Side-chain swaps in an antibody Fv against a YcfA family protein

The target was a YcfA family protein: MPKLPAIEGDEFVKFLQKIGFEIIRTKGSHVRLKSKDGKYTTVPVHKNKILPKGLLRKIIREDLQIELNEFLRLYSDFKKGKK

The starting Fv, numbered sequentially along each chain, was: VH: EVQLQQSGPELVQPGASVKISCKTSGYTFTKHRVHWVKQSHGKSLEWIGGINPKNGKTSYKQSFKDKATLTVDKSSSTAYMELNSLTSEDSAVYYCATYGLTYWGQGTLVTVSA VL: DILLTQSPAILSVSPGERVSFSCRASQSVYDVLHWFQQRINGSPRLLIEYASLLASGIPSRFSGSGSGTDFTLTINSVESEDIADYYCQQGLDYPFTFGSGTKLEIK

Structure prediction before any mutation:
Amino acid sequence: MPKLPAIEGDEFVKFLQKIGFEIIRTKGSHVRLKSKDGKYTTVPVHKNKILPKGLLRKIIREDLQIELNEFLRLYSDFKKGKK
Amino acid sequence: EVQLQQSGPELVQPGASVKISCKTSGYTFTKHRVHWVKQSHGKSLEWIGGINPKNGKTSYKQSFKDKATLTVDKSSSTAYMELNSLTSEDSAVYYCATYGLTYWGQGTLVTVSA
Amino acid sequence: DILLTQSPAILSVSPGERVSFSCRASQSVYDVLHWFQQRINGSPRLLIEYASLLASGIPSRFSGSGSGTDFTLTINSVESEDIADYYCQQGLDYPFTFGSGTKLEIK
């Protein structure tokens, strides 16, 4: 299987916003987001902390409900447009 | 408002099969997995499996792989669980849930009698 | 499979008391730990998601804390309608798993 990238929580929030999520609540380090089609996710944001790979895999599987290859394509596009 | 309405109680004999329905409303059916959970009398909750309504892909707890079959009907926004080869150990309340396990159906009592 | 151990099995308290429920995971679930209430003859009701986030419509007397393997649900002033069973559930990995529950009784 392709490897998941190392992504900090704040960068992952920016990625989610790029693909159509909006922040609806922040409590402590937890940022809760909702997409226009009603999907929810919660991302812990700690300065300079990489999201645990297990948590990232869970978010892709359950919260985004997309395949790993599609995630990697979307994330690659996000990285190219991040300037 | 998200709602899950399950089919009514079942009284069945050992060896039979049963198919429980879970009709959803108040959200886009294909955007969220439907999960199924078993609760035996006086006992904790046990996850059976889940299904992605968009593509029909399923995941099962290993102990349920040969017991349960999860399906969906997109046109009616309804999820189904079929339990086969019923024994007294299958007597339980069965729940469907969605948005992870945020919204739950009312439960379907299955009683397997000798 | 990730085992969740709840303790104690039964809590018996008077109205207005503060009560805490414990849930321990056999391995880290990060913050992907949720709490449910189930009243007699009722469906499970989500109280707390992601260890500490109060679910919609849940009274503020409920709170949750913890991360990794050690989690706590707290009711800061128990009311009679809180008579129920309480379950923790991890949503990190399949199979999803639940604790065995803690029954709250009101004297």

All structures and outcomes here were computed, not measured, and real binding may differ.

The first step made two swaps, light Y30->F and light G91->Y, and the predicted hold on the target was neither tighter nor looser. Light F30 rested on target P52 as the tyrosine had, suggesting that this contact did not need the hydroxyl. Light G91 had only grazed target K58 and R61, whereas tyrosine lay against target K58 and E62 and hydrogen-bonded to the latter. The added contacts brought no net gain, so the starting design remained the baseline.

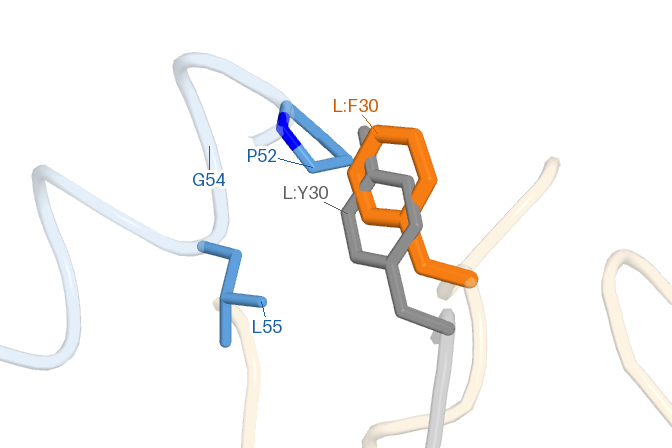
Light Y30->F beside target P52, G54 and L55, with the old side chain gray, the new one orange and target residues blue. Here and below, any dashes link polar atoms that lie close in one sampled model; the discussion ignores those that don't recur across predictions.

The predicted verdict on light Y30->E was greatly reduced binding. The ring that had covered target P52 gave way to a flexible, charged side chain. Losing that cover may have mattered in this setting, but the variant could not be placed reliably on the target.

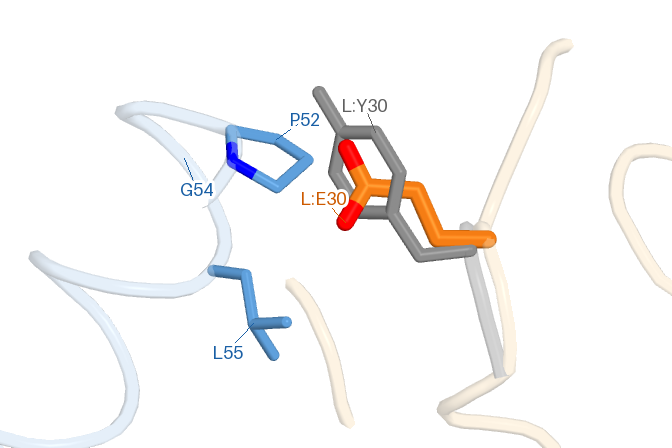
Light Y30->E laid onto the earlier design's pose, near target P52, G54 and L55.

With heavy K57->R and light L92->D in place, predicted binding fell steeply. Heavy K57 had scarcely reached target E67, and light L92 had bonded through its backbone to target R61. Trading leucine for an acid was the more drastic change, but the new contacts were uncertain and neither swap could be blamed alone.

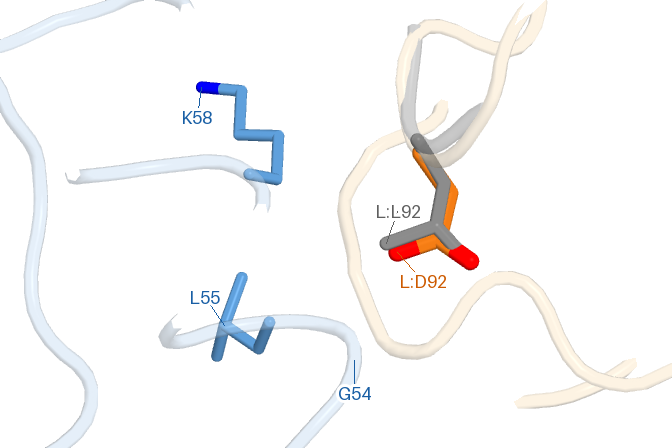
Light L92->D laid onto the earlier design's pose, near target G54, L55 and K58.

Modelled binding after light Y94->K was far worse than the baseline's. This CDR-L3 tyrosine had leaned on R61 and E62 in a target helix and hydrogen-bonded to E62. Lysine could in principle pair with that glutamate, but no dependable arrangement emerged, perhaps because the ring was needed.

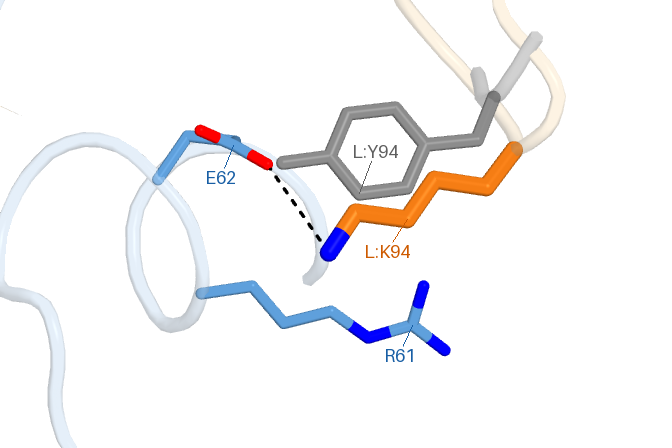
Light Y94->K with target R61 and E62.

The computed interaction with the variant carrying heavy H32->Y and light Y94->N suffered badly. Heavy H32 had bonded to the backbone of target G38 and touched target K39, while asparagine at light 94 lacked the reach and surface of tyrosine. The complex was too uncertain to apportion the loss, though it fitted a need for light Y94.

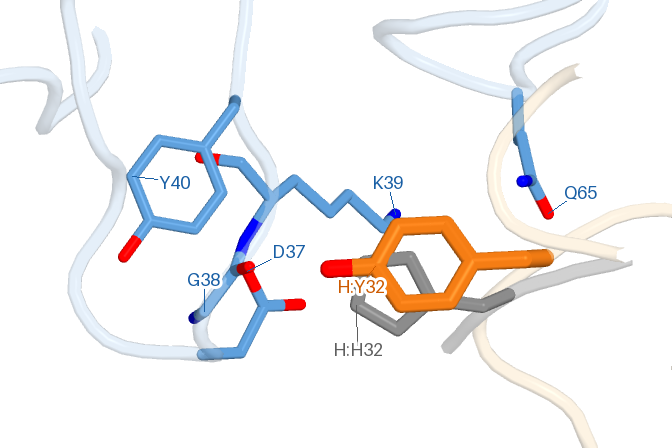
Heavy H32->Y among target D37, G38, K39, Y40 and Q65.

Next came light V32->I with light G91->D, a variant predicted to underperform the baseline by a wide margin. Light V32 had just brushed target L55 and K58, and light G91 target K58 and R61. Those faint contacts did not explain so large a drop, and the variant gave no trustworthy structure to inspect.

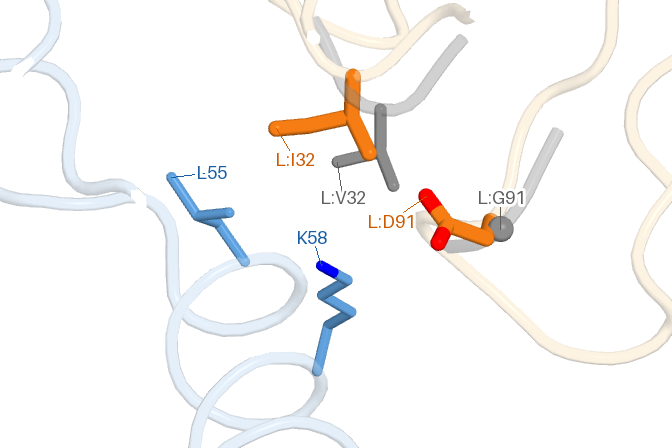
Light V32->I and light G91->D with target L55 and K58.

The next swap was heavy H32->F, and the predicted hold was looser. Phenylalanine kept a ring but lacked the nitrogens that let histidine bond to the backbone of target G38. That may have been the cost on this baseline, although the variant's placement was unresolved.

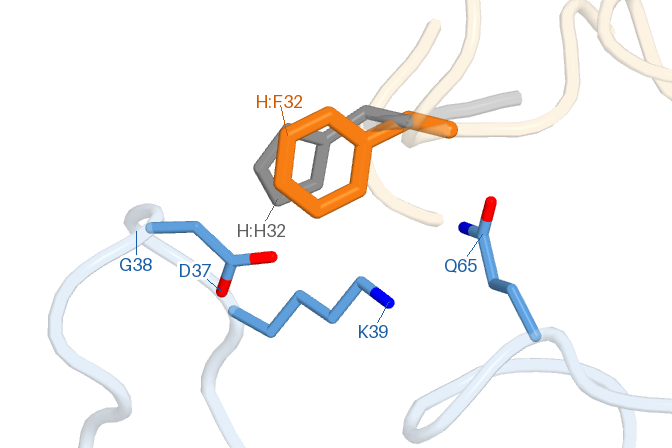
Heavy H32->F near target D37, G38, K39 and Q65.

For heavy R33->Y, the computed verdict was reduced binding. The arginine had formed a salt bridge with target E62 and lain against target Q65. Tyrosine's contacts could not be established, but a rigid, neutral ring was plausibly a poor substitute for a long, positive hydrogen-bond donor.

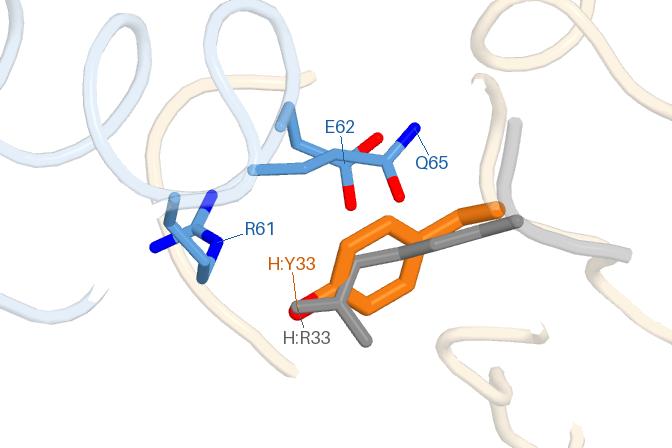
Heavy R33->Y with target R61, E62 and Q65.

With light L92->F in place, expected binding fell. The leucine's bond to target R61 came from its backbone, which phenylalanine shared, so that bond did not explain the loss. No reliable complex emerged, and a preference for leucine's shape remained an inference.

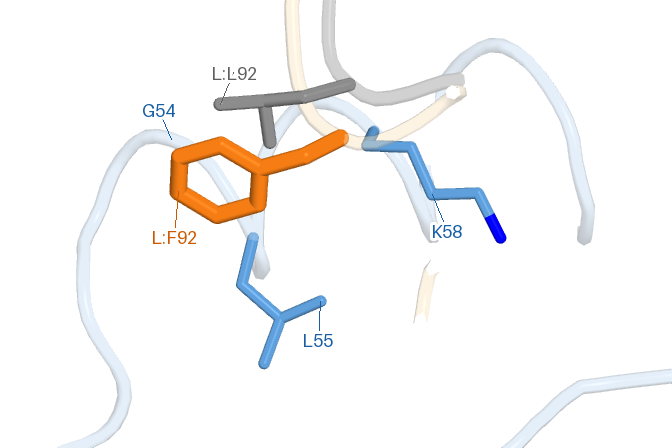
Light L92->F beside target G54, L55 and K58.

After heavy Y99->R and light F96->M, predicted binding was better than the baseline's. Heavy R99 lay against Y40 in a target strand, as the tyrosine had; arginine's flat, charged tip often suits an aromatic ring. Light M96, like the phenylalanine, hardly met target E62. Elsewhere, the backbone of light G91 gained a bond to target R61, and heavy H32 lost touch with target K39. Neither swap could be credited alone, and both entered the new baseline.

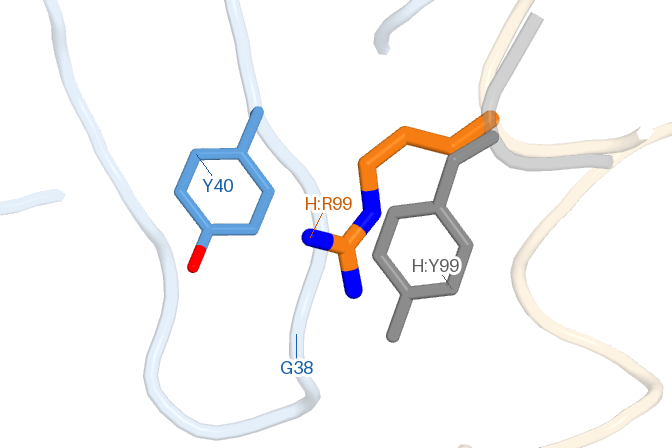
Heavy Y99->R with target G38 and Y40.

The modelled interaction was essentially unaffected by heavy H32->F together with light Y30->F. Heavy F32 traded the bond to target G38 for contact with target K39, and light F30 kept target P52 but left G54. Heavy R33 lost its salt bridge to target E62, while heavy N55 bonded to target E67, light Y50 bonded to target D63 and light V32 met target K58. These gains may have offset the losses, in a different setting from the one where heavy F32 had hurt. Neither swap was kept.

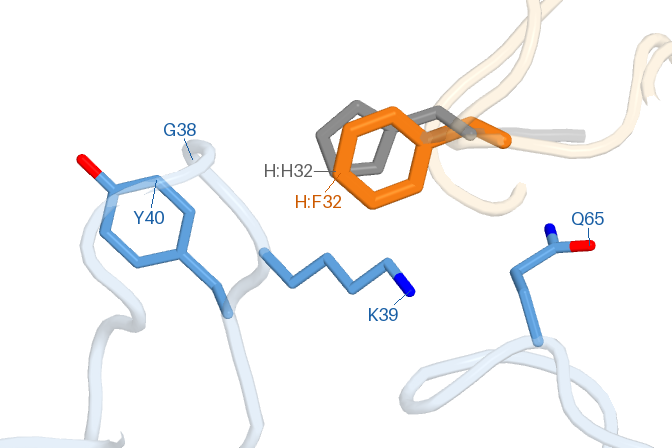
Heavy H32->F among target G38, K39, Y40 and Q65.

The Fv carrying light L54->K and light L92->N was predicted to fall far short of the baseline. Light L54 had only skimmed target K27, and light L92 had made its backbone bond to target R61. The new lysine might have been repelled by target K27, or the nonpolar bulk at light 92 missed, but the complex was too ill defined to tell.

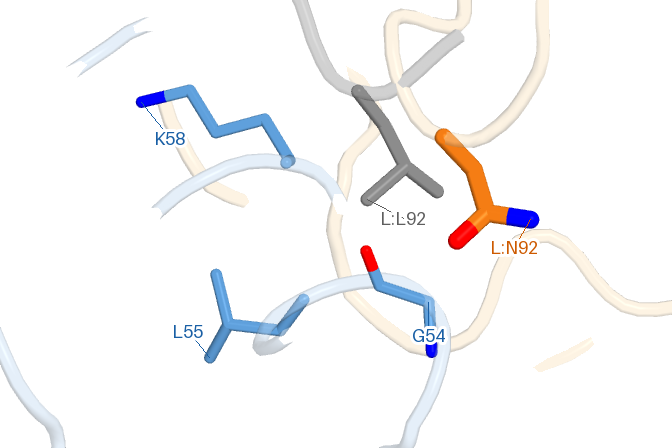
Light L92->N near target G54, L55 and K58.

The following swap, light Y94->A, left the predicted hold much looser. Tyrosine had pressed against target R61 and bonded to target E62, whereas alanine made no lasting contact. Heavy R33 and light G91 also lost their bonds to target R61, and a new contact between light L92 and target L55 did not compensate. The tyrosine therefore seemed to support its neighbors' grip on the helix as well as its own.

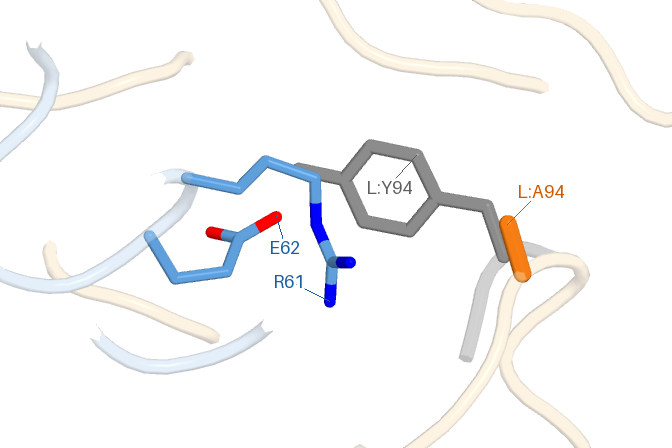
Light Y94->A with target R61 and E62.

The predicted verdict on heavy K31->S was improved binding. Lysine had touched target D37 and K39, forming a salt bridge with the first but bringing a like charge close to the second. Serine bonded to the backbone of target D37 and kept its own backbone bond to target Q65. Heavy H32 regained target K39, while heavy R33 stopped resting on target Q65. Relief from repulsion, along with the new bond, probably outweighed the lost salt bridge. The swap joined the baseline.

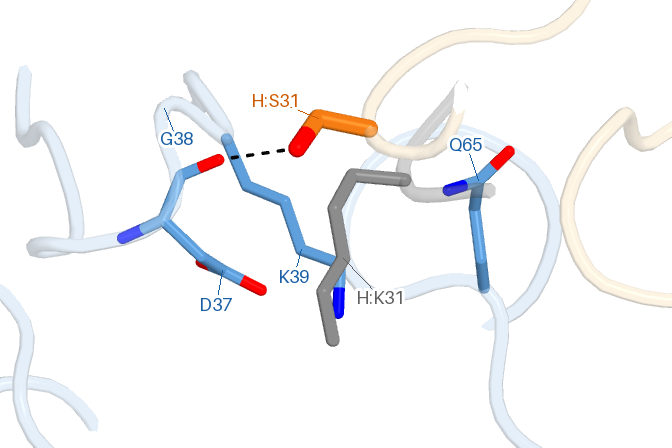
Heavy K31->S among target D37, G38, K39 and Q65.

With light G91->Y added alone, computed binding fell. Where glycine had offered little surface, tyrosine lay against target K58 and E62, with a backbone bond to target R61. However, light L53 lost contact with target K27. The ring may have shifted the light chain slightly; as in the first step, filling this space brought no benefit.

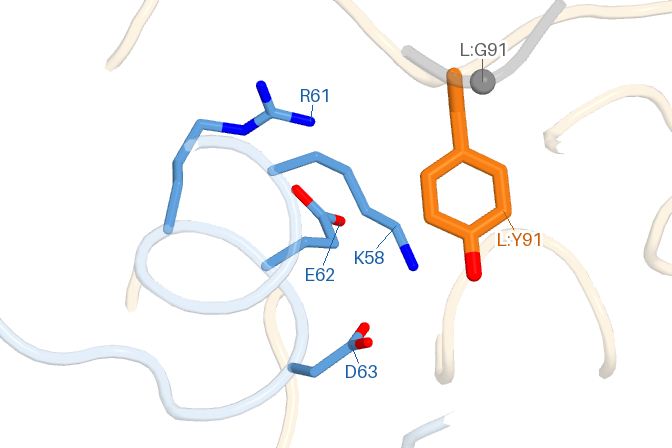
Light G91->Y with target K58, R61, E62 and D63.

Expected binding after heavy H35->Y was on par with the baseline's. Tyrosine bonded to target E62 as histidine had, yet light Y94 lost its bond to that glutamate, and heavy R33 lost both its salt bridge to it and a backbone bond to target Q65. The contacts did not explain why this cost so little. Histidine stayed.

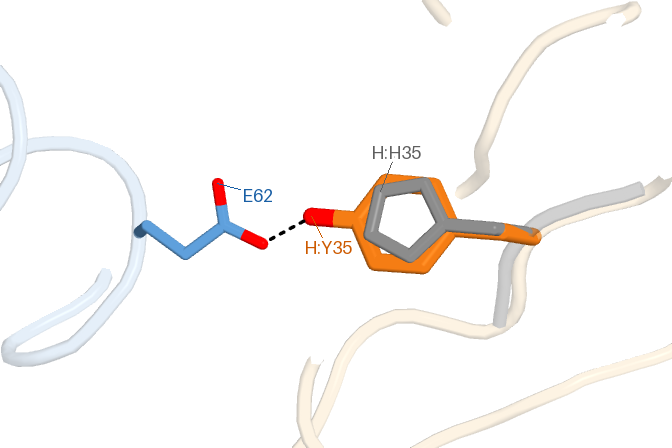
Heavy H35->Y beside target E62.

With light Y30->E and light Y50->R, the predicted interaction benefited. Light Y30 had rested on target P52, G54 and L55; glutamate still touched the first two and bonded to the backbone of G54 and L55. These lay at the start of a helix, where exposed amide groups often welcome an acid. Light Y50 had touched target T42 and bonded to target K58, whereas arginine bonded to the T42 backbone and lay against target L55, despite the like charge of K58 nearby.

Heavy T30 and R33 gained contacts with target Q65, and heavy S31 took over target K39 from heavy H32. Light D31 lost its bond to target H30, and light L53 left target K27. Light E30 alone had been very damaging in the starting design, so its fit apparently depended on light R50, the swaps kept since, or both. The pair was carried forward.

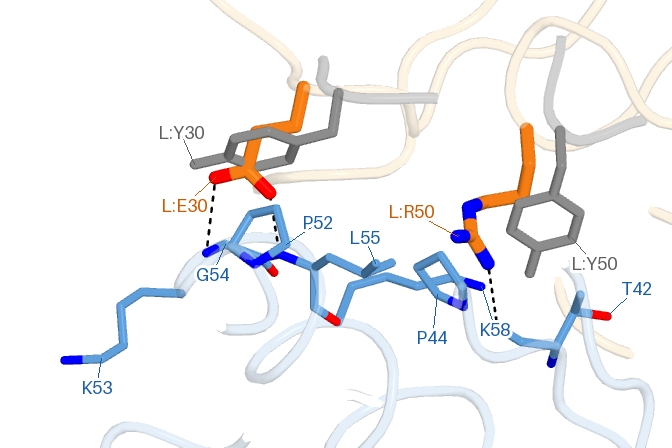
Light Y30->E and light Y50->R with target T42, P44, P52, K53, G54, L55 and K58.

The Fv carrying heavy K57->H and heavy R99->V roughly matched the baseline in predicted binding. At heavy 57, a salt bridge with target E67 became a hydrogen bond. Heavy V99 made no stable contact, giving up target Y40 but also removing a like charge near target R32. These effects may have cancelled, and the baseline stood.

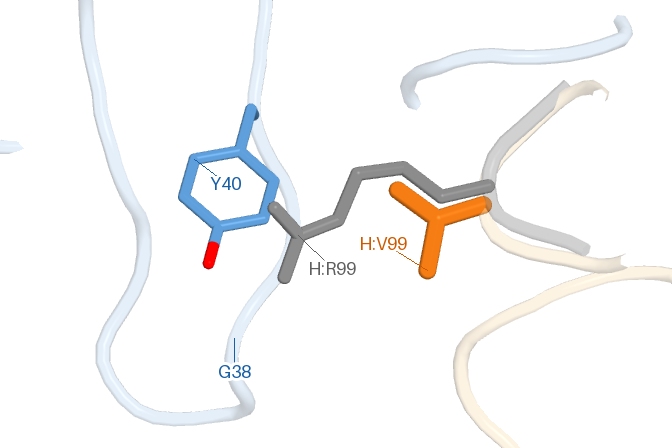
Heavy R99->V near target G38 and Y40.

The best design, predicted to bind far better than the start, carried heavy K31->S and Y99->R with light Y30->E, Y50->R and F96->M: VH: EVQLQQSGPELVQPGASVKISCKTSGYTFTSHRVHWVKQSHGKSLEWIGGINPKNGKTSYKQSFKDKATLTVDKSSSTAYMELNSLTSEDSAVYYCATRGLTYWGQGTLVTVSA VL: DILLTQSPAILSVSPGERVSFSCRASQSVEDVLHWFQQRINGSPRLLIERASLLASGIPSRFSGSGSGTDFTLTINSVESEDIADYYCQQGLDYPMTFGSGTKLEIK

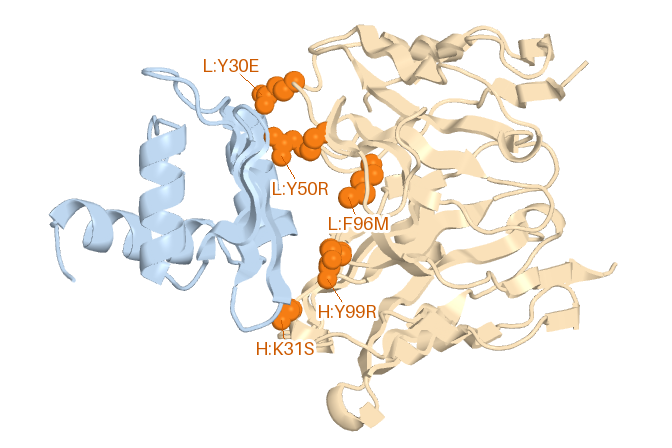
The whole final complex, with the target pale blue, the binder pale orange and side chains that differ from the start as orange spheres.

Along the target helix, the predictions favored tyrosine at light 94 against target R61 and E62, leucine at light 92 and glycine at light 91. Histidine or tyrosine at heavy 35 could bond to target E62. Glutamate at light 30 suited the start of the helix, but succeeded only in a later design with light R50 reaching the backbone of target T42.

At the target's loops, they favored a small, neutral, polar residue at heavy 31 beside target D37 and K39, histidine at heavy 32 for target G38, and arginine at heavy 33 near target R61 and Q65. Heavy K57 at target E67 and heavy R99 at target Y40 could be replaced together at little cost. The salt bridge from light E49 to target R32 and the bond from heavy N52 to target Q65 were present but untested.

The predictions argued against replacing light Y94, light L92 or heavy R33, enlarging light G91, or putting lysine at heavy 31 next to target K39.